Side-chain replacements at the interface between an antibody Fv and a clostridial Hpt domain-containing protein

The target is an Hpt domain-containing protein from Clostridium, or one domain of it: MQERFLLELKEIGVDIDGAISRLCNNIDLYKKLLNKFLEDKNFEMLIDSLENSDYKNIEIYAHTLKGLSGNLGFVELSKTCAEMVESIRKEELDSLSNIEEKIKSQYMELTTLIRMF

The starting binder is an antibody Fv: VH: EVQLQESGPSLVKPSQTLSLTCSVTGDSKRILLWSWIRKFPGNKLEYMGYINFYGKTGYHPSLKSRISITRDTSKNQYYLQLNSVTTEDTATYYCASLLQGVWGAGTTVTVSS VL: DIVLTQSPATLSVTPGDSVSLSCRASQSIILGLHWYQQKSHESPRLLIKYASLSVSGIPSRFSGSGSGTDFTLSINSVETEDFGMYFCQQLYGEIFTFGGGTKLEIK

Backbone model:
């Protein structure tokens, strides 16, 4: 039986097929990388940087989270992180609070689900 | 929209087993986790445990020796079994889909001889 | 398990007052905290998810803040329908424990 938690991640919009294909169909490696994503500190550092209006670090941590998310097939989280990076680079700062709320919701939903597996 | 409803006895004798049913109706396809919670006299809430859509369970350590949470996915029902009850188990019992913030109405269970 | 400590235990206010309720976690839970309201003879009602995120149908006078171990629920200009119990719940650990509650009552 294919892993049921992967089917559930696919149901909420994770690009499982793309992520697994990039890993040469190694499902065990994908599960390892999911667990490492739970231990990753970039989200916490991003939130801290946003609280301090530290735009240099906001860009760094959002860009890193974009890449980590993209590699795991979290396409919506990766897209929202890219929007944040773009807003910083263009100095379009009025939209940051809306983007921040989206990142928090997307990240917390994904990690809460992954932790229950 | 999803609805949850608890059912079971309102009175149970000490040393017996409390058995409750959570019936789920409506659009439940995005619910991944079903929880049992109880509210004691004095307005304290206790998270008792969960069952997820795989059938994996997790239980509060203080209940681990006496609690069982099971399911029947064909009936869309979730069950709580609490063994060897005492008067300290008197509470209102809720089932909930906590990630969605949806709760049943609750069922009050009194444990008394 | 993760212990949540709510303070104060009781908060007496007049409608129109603005108030803050505290929840402290025994270890970091990042943003993994929900706030609930429970009125007499009702089921808990989700007010705030993941520390600060809005819930559909909840008045905007309710807001949440904090991360890590210290969390606050704020009610801007309390209305008469807001009196009741307030609970925090963590969704980070292996089980999702609740705080002891804060009673919001009319002065």
């Amino acid at each position: 039986m294919q892993e049921r938690f992967l089917l559930e991640l696919k149901e909420i919009g994770v690009d499982i097929d793309g992520a697994i294909s990039r890993l040469c169909n190694n499902i065990d490696l994908y599960k390892k990388l999911l667990n490492k994503f739970l231990e990753d500190k970039n989200f916490e550092m991003l939130i801290d940087s946003l609280e301090n209006s530290d735009y240099k670090n906001i860009e760094i941590y959002a860009h890193t989270l974009k890449g980590l998310s993209g590699n795991l097939g979290f396409v919506e989280l990766s897209k929202t992180c890219a929007e944040m990076v773009e807003s910083i680079r263009k100095e379009e700062l009025d939209s940051l609070s809306n983007i921040e709320e989206k990142i928090k919701s997307q990240y917390m939903e994904l990690t809460t689900l992954i932790r229950m597996f | 929209e999803v609805q949850l409803q608890e059912s079971g006895p309102s009175l149970v004798k000490p040393s017996q087993t409390l058995s409750l049913t959570c019936s789920v109706t409506g659009d439940s396809k995005r619910i991944l986790l079903w929880s049992w919670i109880r509210k004691f006299p004095g307005n304290k809430l206790e998270y008792m445990g969960y069952i997820n859509f795989y059938g994996k369970t997790g239980y509060h350590p203080s209940l681990k020796s006496r609690i069982s949470i099971t399911r029947d996915t064909s009936k869309n029902q979730y069950y709580l079994q609490l063994n060897s009850v005492t008067t300290e188990d008197t509470a209102t019992y809720y089932c909930a889909s906590l990630l969605q913030g949806v709760w049943g109405a609750g069922t009050t269970v009194t444990v008394s001889s | 398990d993760i212990v949540l400590t709510q303070s104060p235990a009781t908060l007496s206010v007049t409608p129109g007052d603005s108030v803050s309720l505290s929840c402290r976690a025994s270890q970091s839970i990042i943003l993994g905290l929900h706030w609930y309201q429970q009125k007499s003879h009702e089921s808990p009602r989700l007010l705030i998810k993941y520390a600060s995120l809005s819930v559909s149908g909840i008045p905007s006078r309710f807001s949440g803040s904090g991360s890590g171990t210290d969390f606050t629920l704020s009610i801007n200009s309390v209305e008469t329908e807001d009196f009741g119990m307030y609970f925090c719940q963590q969704l980070y650990g292996e089980i999702f424990t609740f705080g002891g509650g804060t009673k919001l009552e009319i002065k």

Numbering is sequential along each chain and follows no antibody scheme. All complexes are modelled, and the binding outcomes are predictions drawn from them, not measurements.

The site is almost entirely helical. At the outset, heavy-chain L32, L33, F53 and Y54 cover a patch formed by target R4, E8, L113, M116 and F117. Light-chain I30, L31, Y50 and L53 cover target F43, E44 and the stretch from E101 to E109, while light-chain Y92 rests on target R115. Each mutant is built from and compared with the best design so far, called the parent.

The predicted affinity for heavy-chain F53→R is improved. In CDR-H2, the phenylalanine lies against target R4, E8 and F117, whereas the arginine turns to target E11 and forms a salt bridge. Heavy-chain Y54 also gains a hydrogen bond to that glutamate. A positive charge probably suits this acidic edge better than a nonpolar ring, and the mutant becomes the parent.

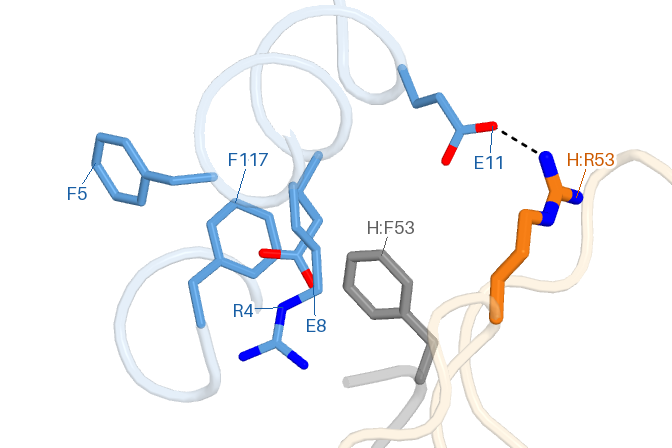
Heavy-chain F53→R, with the old side chain gray, the new one orange and target R4, E8, E11 and F117 blue. The close-ups each come from a single predicted structure, whose polar contacts are dashed; the description keeps to bonds found in a majority of the models.

Taken together, heavy-chain L32→K, Y54→L and K56→F are expected to tighten binding. In CDR-H1, the lysine keeps the old contact with target L113 and adds I12. In CDR-H2, the leucine lies along target L7, E8 and E11 without the tyrosine's hydrogen bond, and the phenylalanine settles on R4 and E8, where its predecessor bonded to the backbone of M116 and F117. Heavy-chain Y50 picks up a backbone bond to target M116. The credit cannot be divided, and all three replacements are carried forward.

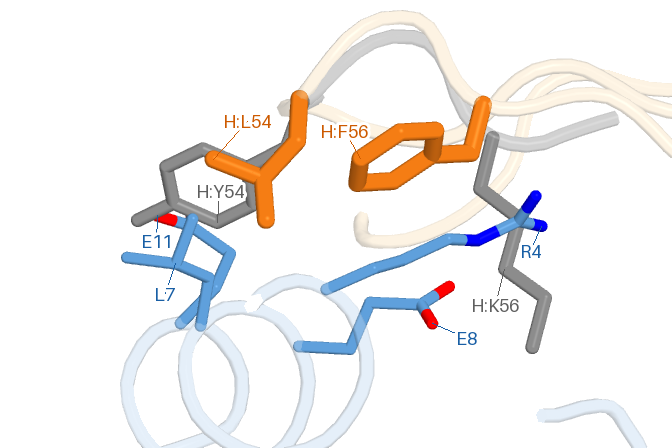
Heavy-chain Y54→L and K56→F beside target R4, L7, E8 and E11, with the old binder laid onto the new pose.

For heavy-chain R53→Y with light-chain L31→I and Y50→R, the interface is predicted to bind far worse. No reliable pose emerges, so the new contacts are unknown. Tyrosine cannot keep the salt bridge to target E11, and both light-chain replacements alter residues that touch target M108; either disturbance could contribute. The parent is retained.

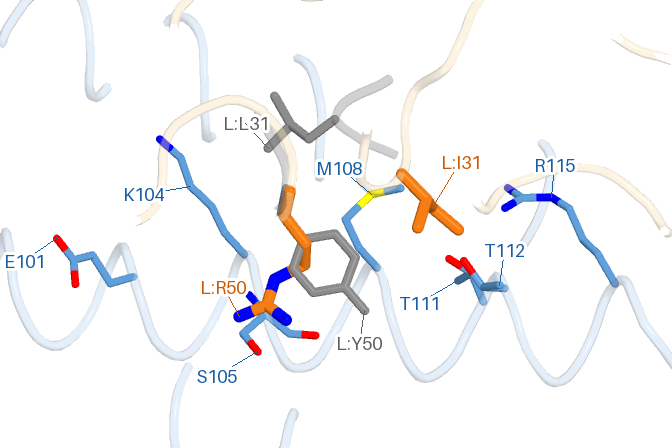
Light-chain L31→I and Y50→R laid onto the earlier pose, near target K104, S105 and M108.

Looking at heavy-chain L54→R with light-chain L31→F and Y92→L, the computed verdict is strongly unfavorable. The arginine keeps target L7 and E8 but leaves E11. The phenylalanine in CDR-L1 adds target I47 to F43, K104 and M108, and the leucine in CDR-L3 stays on R115. These modest differences do not explain so large a loss, and the mutant is set aside.

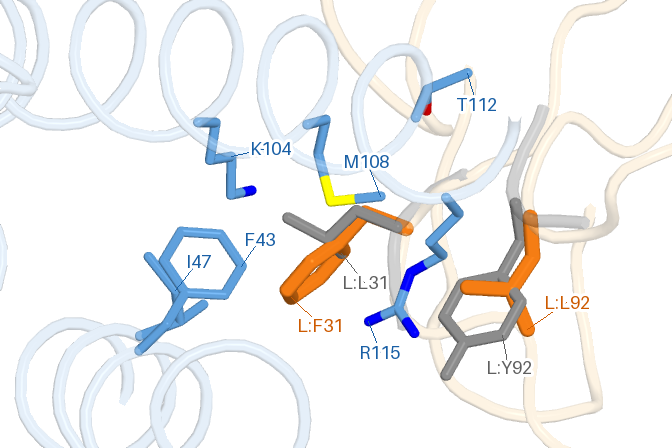
Light-chain L31→F and Y92→L with target F43, I47, K104, M108 and R115.

Modelled affinity for heavy-chain N52→S and L99→I with light-chain E94→K is improved. The serine preserves the asparagine's hydrogen bond to target E8, and the isoleucine in CDR-H3 touches E109 as well as L113. The lysine, like the glutamate before it, only grazes target R115 and M116. Heavy-chain L33 now reaches target F117, while heavy-chain Y50 loses its backbone bond. A closer heavy-chain fit may be responsible, although no replacement is isolated. This mutant becomes the parent.

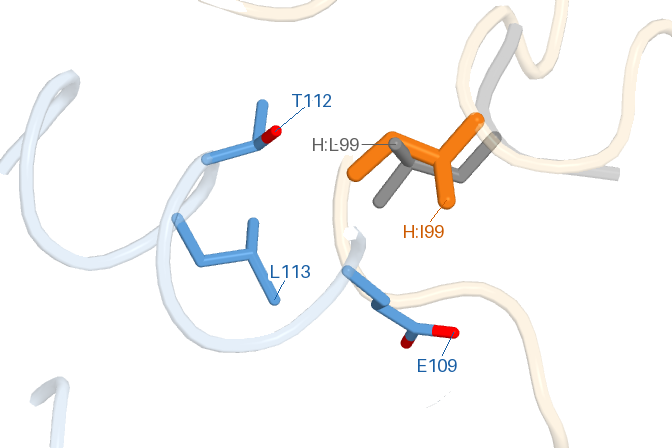
Heavy-chain L99→I with target E109, T112 and L113.

As a set, heavy-chain L33→I and S52→L with light-chain L53→Y are expected to bind far less tightly than the parent. The new leucine touches target E8 and F117 but cannot supply the serine's hydrogen bond, and the neighbouring heavy-chain R53 loses its salt bridge. The isoleucine gives up target F117, and the tyrosine in CDR-L2 trades K104 for S105. Disrupted polar contacts in CDR-H2 are a plausible cause, despite new backbone bonds to target E8. Nothing is kept.

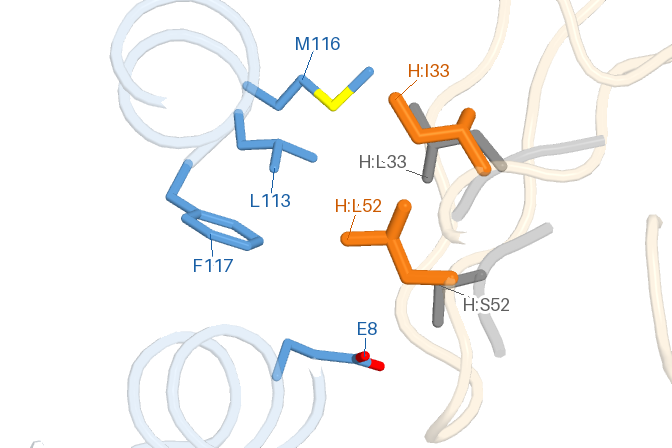
Heavy-chain L33→I and S52→L with target E8, L113, M116 and F117.

For heavy-chain F56→K, the modelled interface binds about as well as before. Restoring the original lysine exchanges contacts with target R4 and E8 for one with F117, and heavy-chain Y50 regains its bond to the backbone of target M116. The ring therefore seems dispensable in this background, though the parent keeps it.

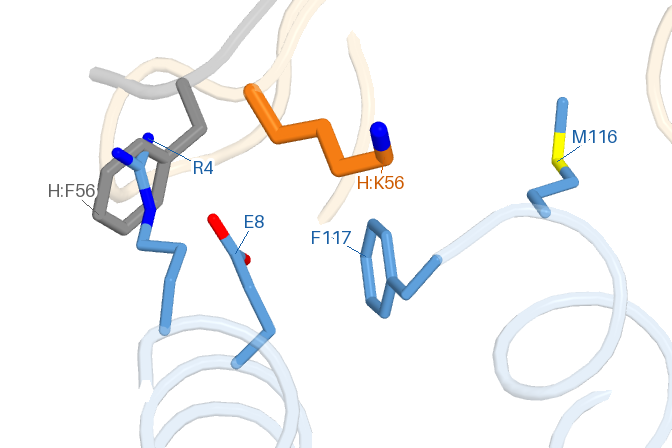
Heavy-chain F56→K with target R4, E8, M116 and F117.

Looking at heavy-chain Y50→W, the predicted verdict is neutral. The larger CDR-H2 ring extends from target M116 to F117, but heavy-chain L33 loses its own contact with that phenylalanine. One hydrophobic contact appears to substitute for another, and the tyrosine stays.

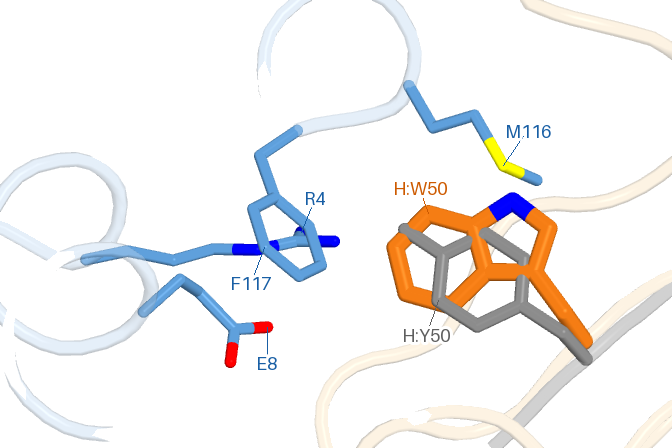
Heavy-chain Y50→W with target R4, E8, M116 and F117.

Computed affinity for heavy-chain Y50→F with light-chain G32→A and Y92→F is essentially unaltered. The two rings remain on target M116 and R115 respectively, suggesting that neither hydroxyl is needed, and the alanine, like the glycine, scarcely reaches M108. Heavy-chain K32 loses the salt bridge it makes to target E109 in the parent, while heavy-chain I99 gains target T112. The parent stands.

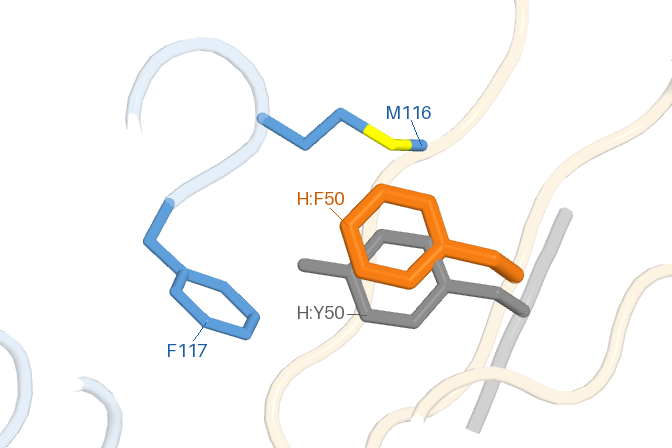
Heavy-chain Y50→F with target M116 and F117.

In combination, heavy-chain Y50→F and L54→F with light-chain L53→F are predicted to bind less tightly than the parent. The first ring stays on target M116, the second keeps the leucine's partners and adds backbone hydrogen bonds with R4 and E8, and the third adds S105. Heavy-chain K32 switches its salt bridge from target E109 to E11, and heavy-chain F56 leaves target E8. Since the first replacement is tolerated in the preceding mutant, suspicion falls on the two enlarged side chains, although the contacts give no clear cause. None is adopted.

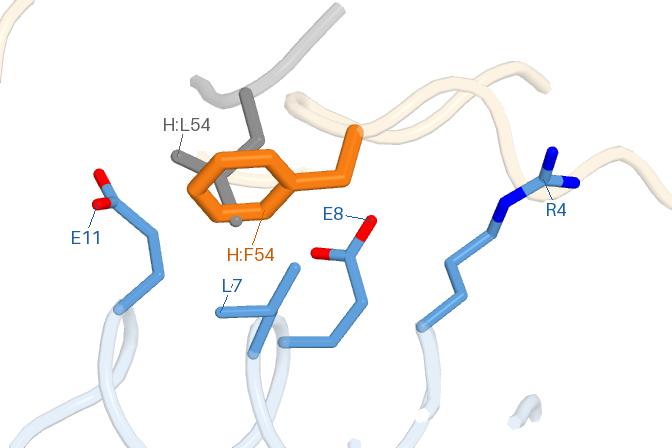
Heavy-chain L54→F with target R4, L7, E8 and E11.

For heavy-chain Y50→I, F56→Y and I99→F, the computed interface binds far worse. The isoleucine still meets target M116, the tyrosine spreads onto F5, M116 and F117, and the phenylalanine leaves L113 for M108 and T112. The pose shifts, separating heavy-chain K32 from target L113 and light-chain I30 from target F43. Added bulk may push the binder off its hydrophobic footing, so the new contacts bring no net benefit. The parent is unchanged.

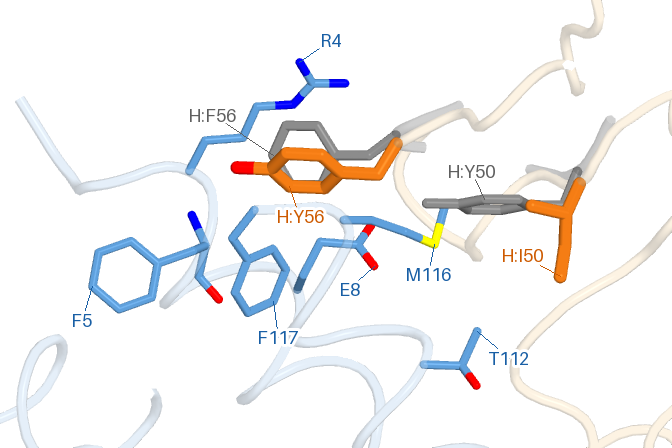
Heavy-chain F56→Y and Y50→I near target R4, F5, E8, M116 and F117, with the old binder laid onto the new pose.

Looking at heavy-chain L33→I with light-chain I30→V and Y50→L, the modelled verdict is neutral. The isoleucine retains target L113, M116 and F117, and the valine retains F43, E44 and M108. The leucine loses target E109 but holds S105 and M108. These positions seem to accept other nonpolar side chains that cover much the same surface. The replacements are not carried forward.

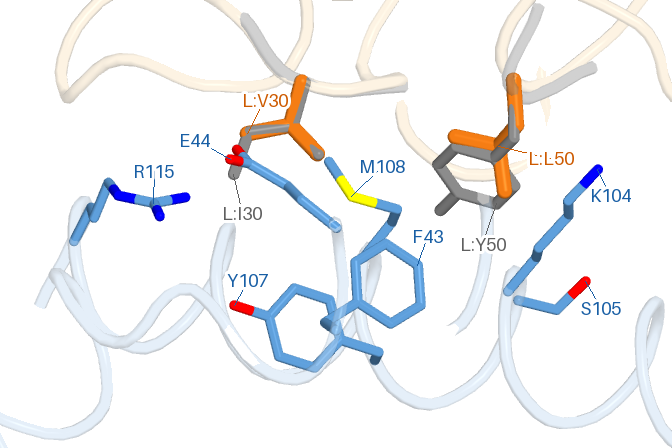
Light-chain I30→V and Y50→L with target F43, E44, S105 and M108.

Predicted affinity for heavy-chain R53→W with light-chain Y50→Q and L91→M is severely compromised. Tryptophan still touches target E11 but makes neither the arginine's salt bridge nor its hydrogen bond to the backbone. The glutamine keeps only target M108, which the methionine also reaches while preserving a backbone bond to T112. Heavy-chain K32 loses its salt bridge and its contact with target L113. Both the missing charge and the reduced CDR-L2 coverage may matter, and the mutant is dropped.

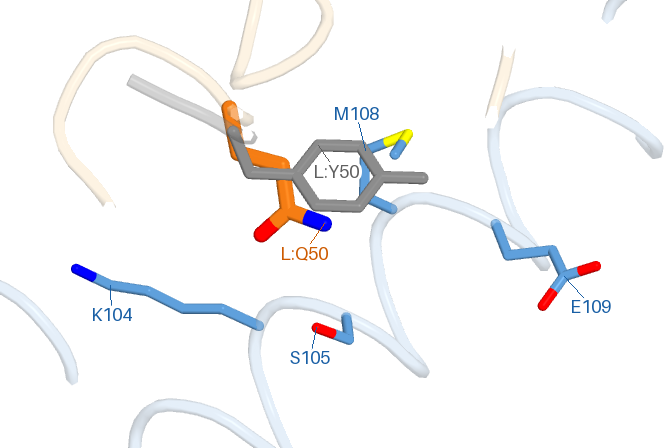
Light-chain Y50→Q with target K104, S105, M108 and E109.

Taken alone, light-chain Y92→H is expected to bind about as tightly as the parent. The histidine lies against target R115 as the tyrosine does and adds hydrogen bonds to it, while light-chain L31 loses target I47. Surface hydrogen bonds compete with water, which may explain the lack of gain. The tyrosine is retained.

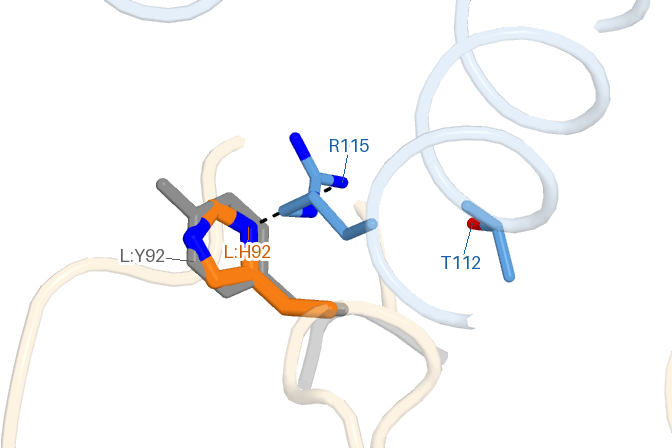
Light-chain Y92→H with target T112 and R115.

For heavy-chain S52→Y with light-chain L91→R and Y92→T, the interface is predicted to bind far worse. The binder cannot be placed with confidence, so any explanation rests on the parent. A tyrosine may crowd the space where serine bonds to target E8, and the CDR-L3 replacements put a positive charge near target R115 while removing the ring that rests on it. The parent is kept.

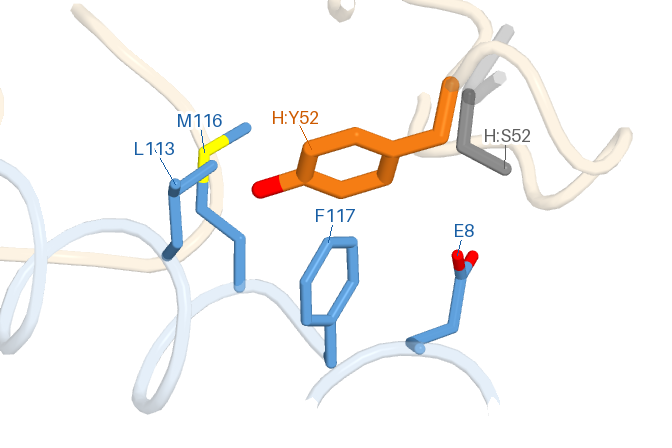
Heavy-chain S52→Y laid onto the earlier pose, near target E8, L113, M116 and F117.

Looking at heavy-chain K32→Y, the computed verdict is neutral. The tyrosine keeps target I12 but gives up L113 and the salt bridge to E109, while heavy-chain Y50 recovers its backbone bond to target M116. This salt bridge thus appears replaceable, although the lysine remains in the parent.

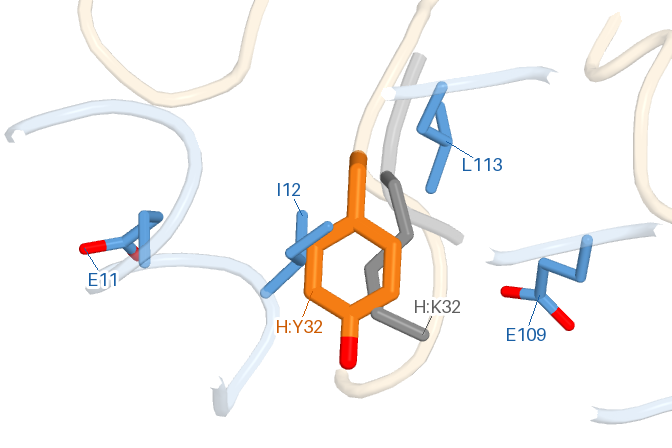
Heavy-chain K32→Y with target E11, I12, E109 and L113.

Modelled affinity for light-chain S28→R is about the same as the parent's. The CDR-L1 serine hardly meets target E44, whereas the arginine forms a salt bridge with it but also approaches target K41. Attraction and repulsion may roughly cancel, and the replacement is not adopted.

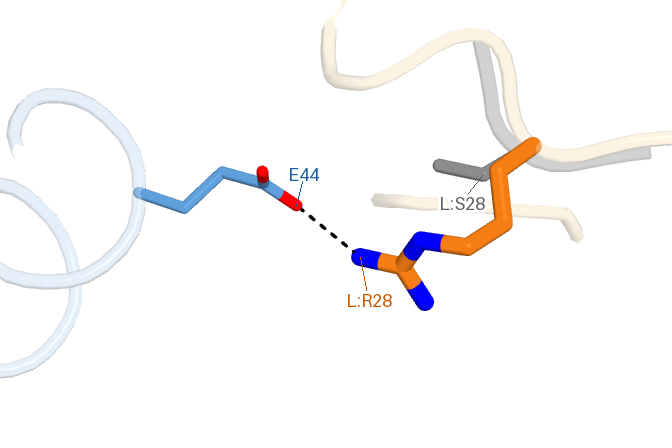
Light-chain S28→R with target E44.

The best design overall carries heavy-chain L32→K, N52→S, F53→R, Y54→L, K56→F and L99→I, with light-chain E94→K. Its interface is modelled with confidence, and it is predicted to bind far better than the starting Fv.

Its sequence is: VH: EVQLQESGPSLVKPSQTLSLTCSVTGDSKRIKLWSWIRKFPGNKLEYMGYISRLGFTGYHPSLKSRISITRDTSKNQYYLQLNSVTTEDTATYYCASLIQGVWGAGTTVTVSS VL: DIVLTQSPATLSVTPGDSVSLSCRASQSIILGLHWYQQKSHESPRLLIKYASLSVSGIPSRFSGSGSGTDFTLSINSVETEDFGMYFCQQLYGKIFTFGGGTKLEIK

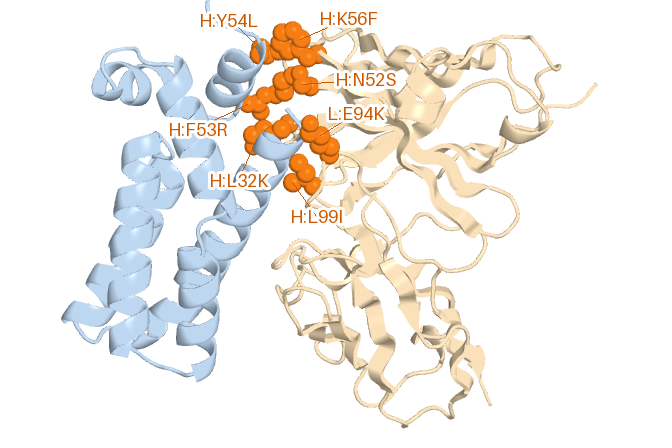
The whole final complex, with the target pale blue, the binder pale orange and the side chains that differ from the start as orange spheres.

The predictions favor a binder that pairs polar groups with target E8 and E11 while covering the adjacent hydrophobic surface. The clearest preference is arginine at heavy-chain 53, facing target E11. It is the only replacement that improves predicted binding by itself, and every mutant that loses its salt bridge fares far worse, although always alongside other changes. A small hydrogen-bonding residue at heavy-chain 52 and leucine at heavy-chain 54 appear to complement it.

Aliphatic side chains are favored at heavy-chain 33 and 99, over the patch of target L113, M116 and F117, and at light-chain 30 and 31, over target F43 and M108. Light-chain 50 accepts tyrosine or leucine, and heavy-chain 50 and light-chain 92 accept several rings. Heavy-chain 32 and 56 each tolerate lysine or an aromatic residue.

On the less certain evidence of combined replacements, the predictions disfavor bulk at heavy-chain 52 and 99, arginine or phenylalanine at heavy-chain 54, and long polar side chains at light-chain 50. Extra hydrogen bonds to target R115 or a salt bridge to target E44 bring no predicted gain.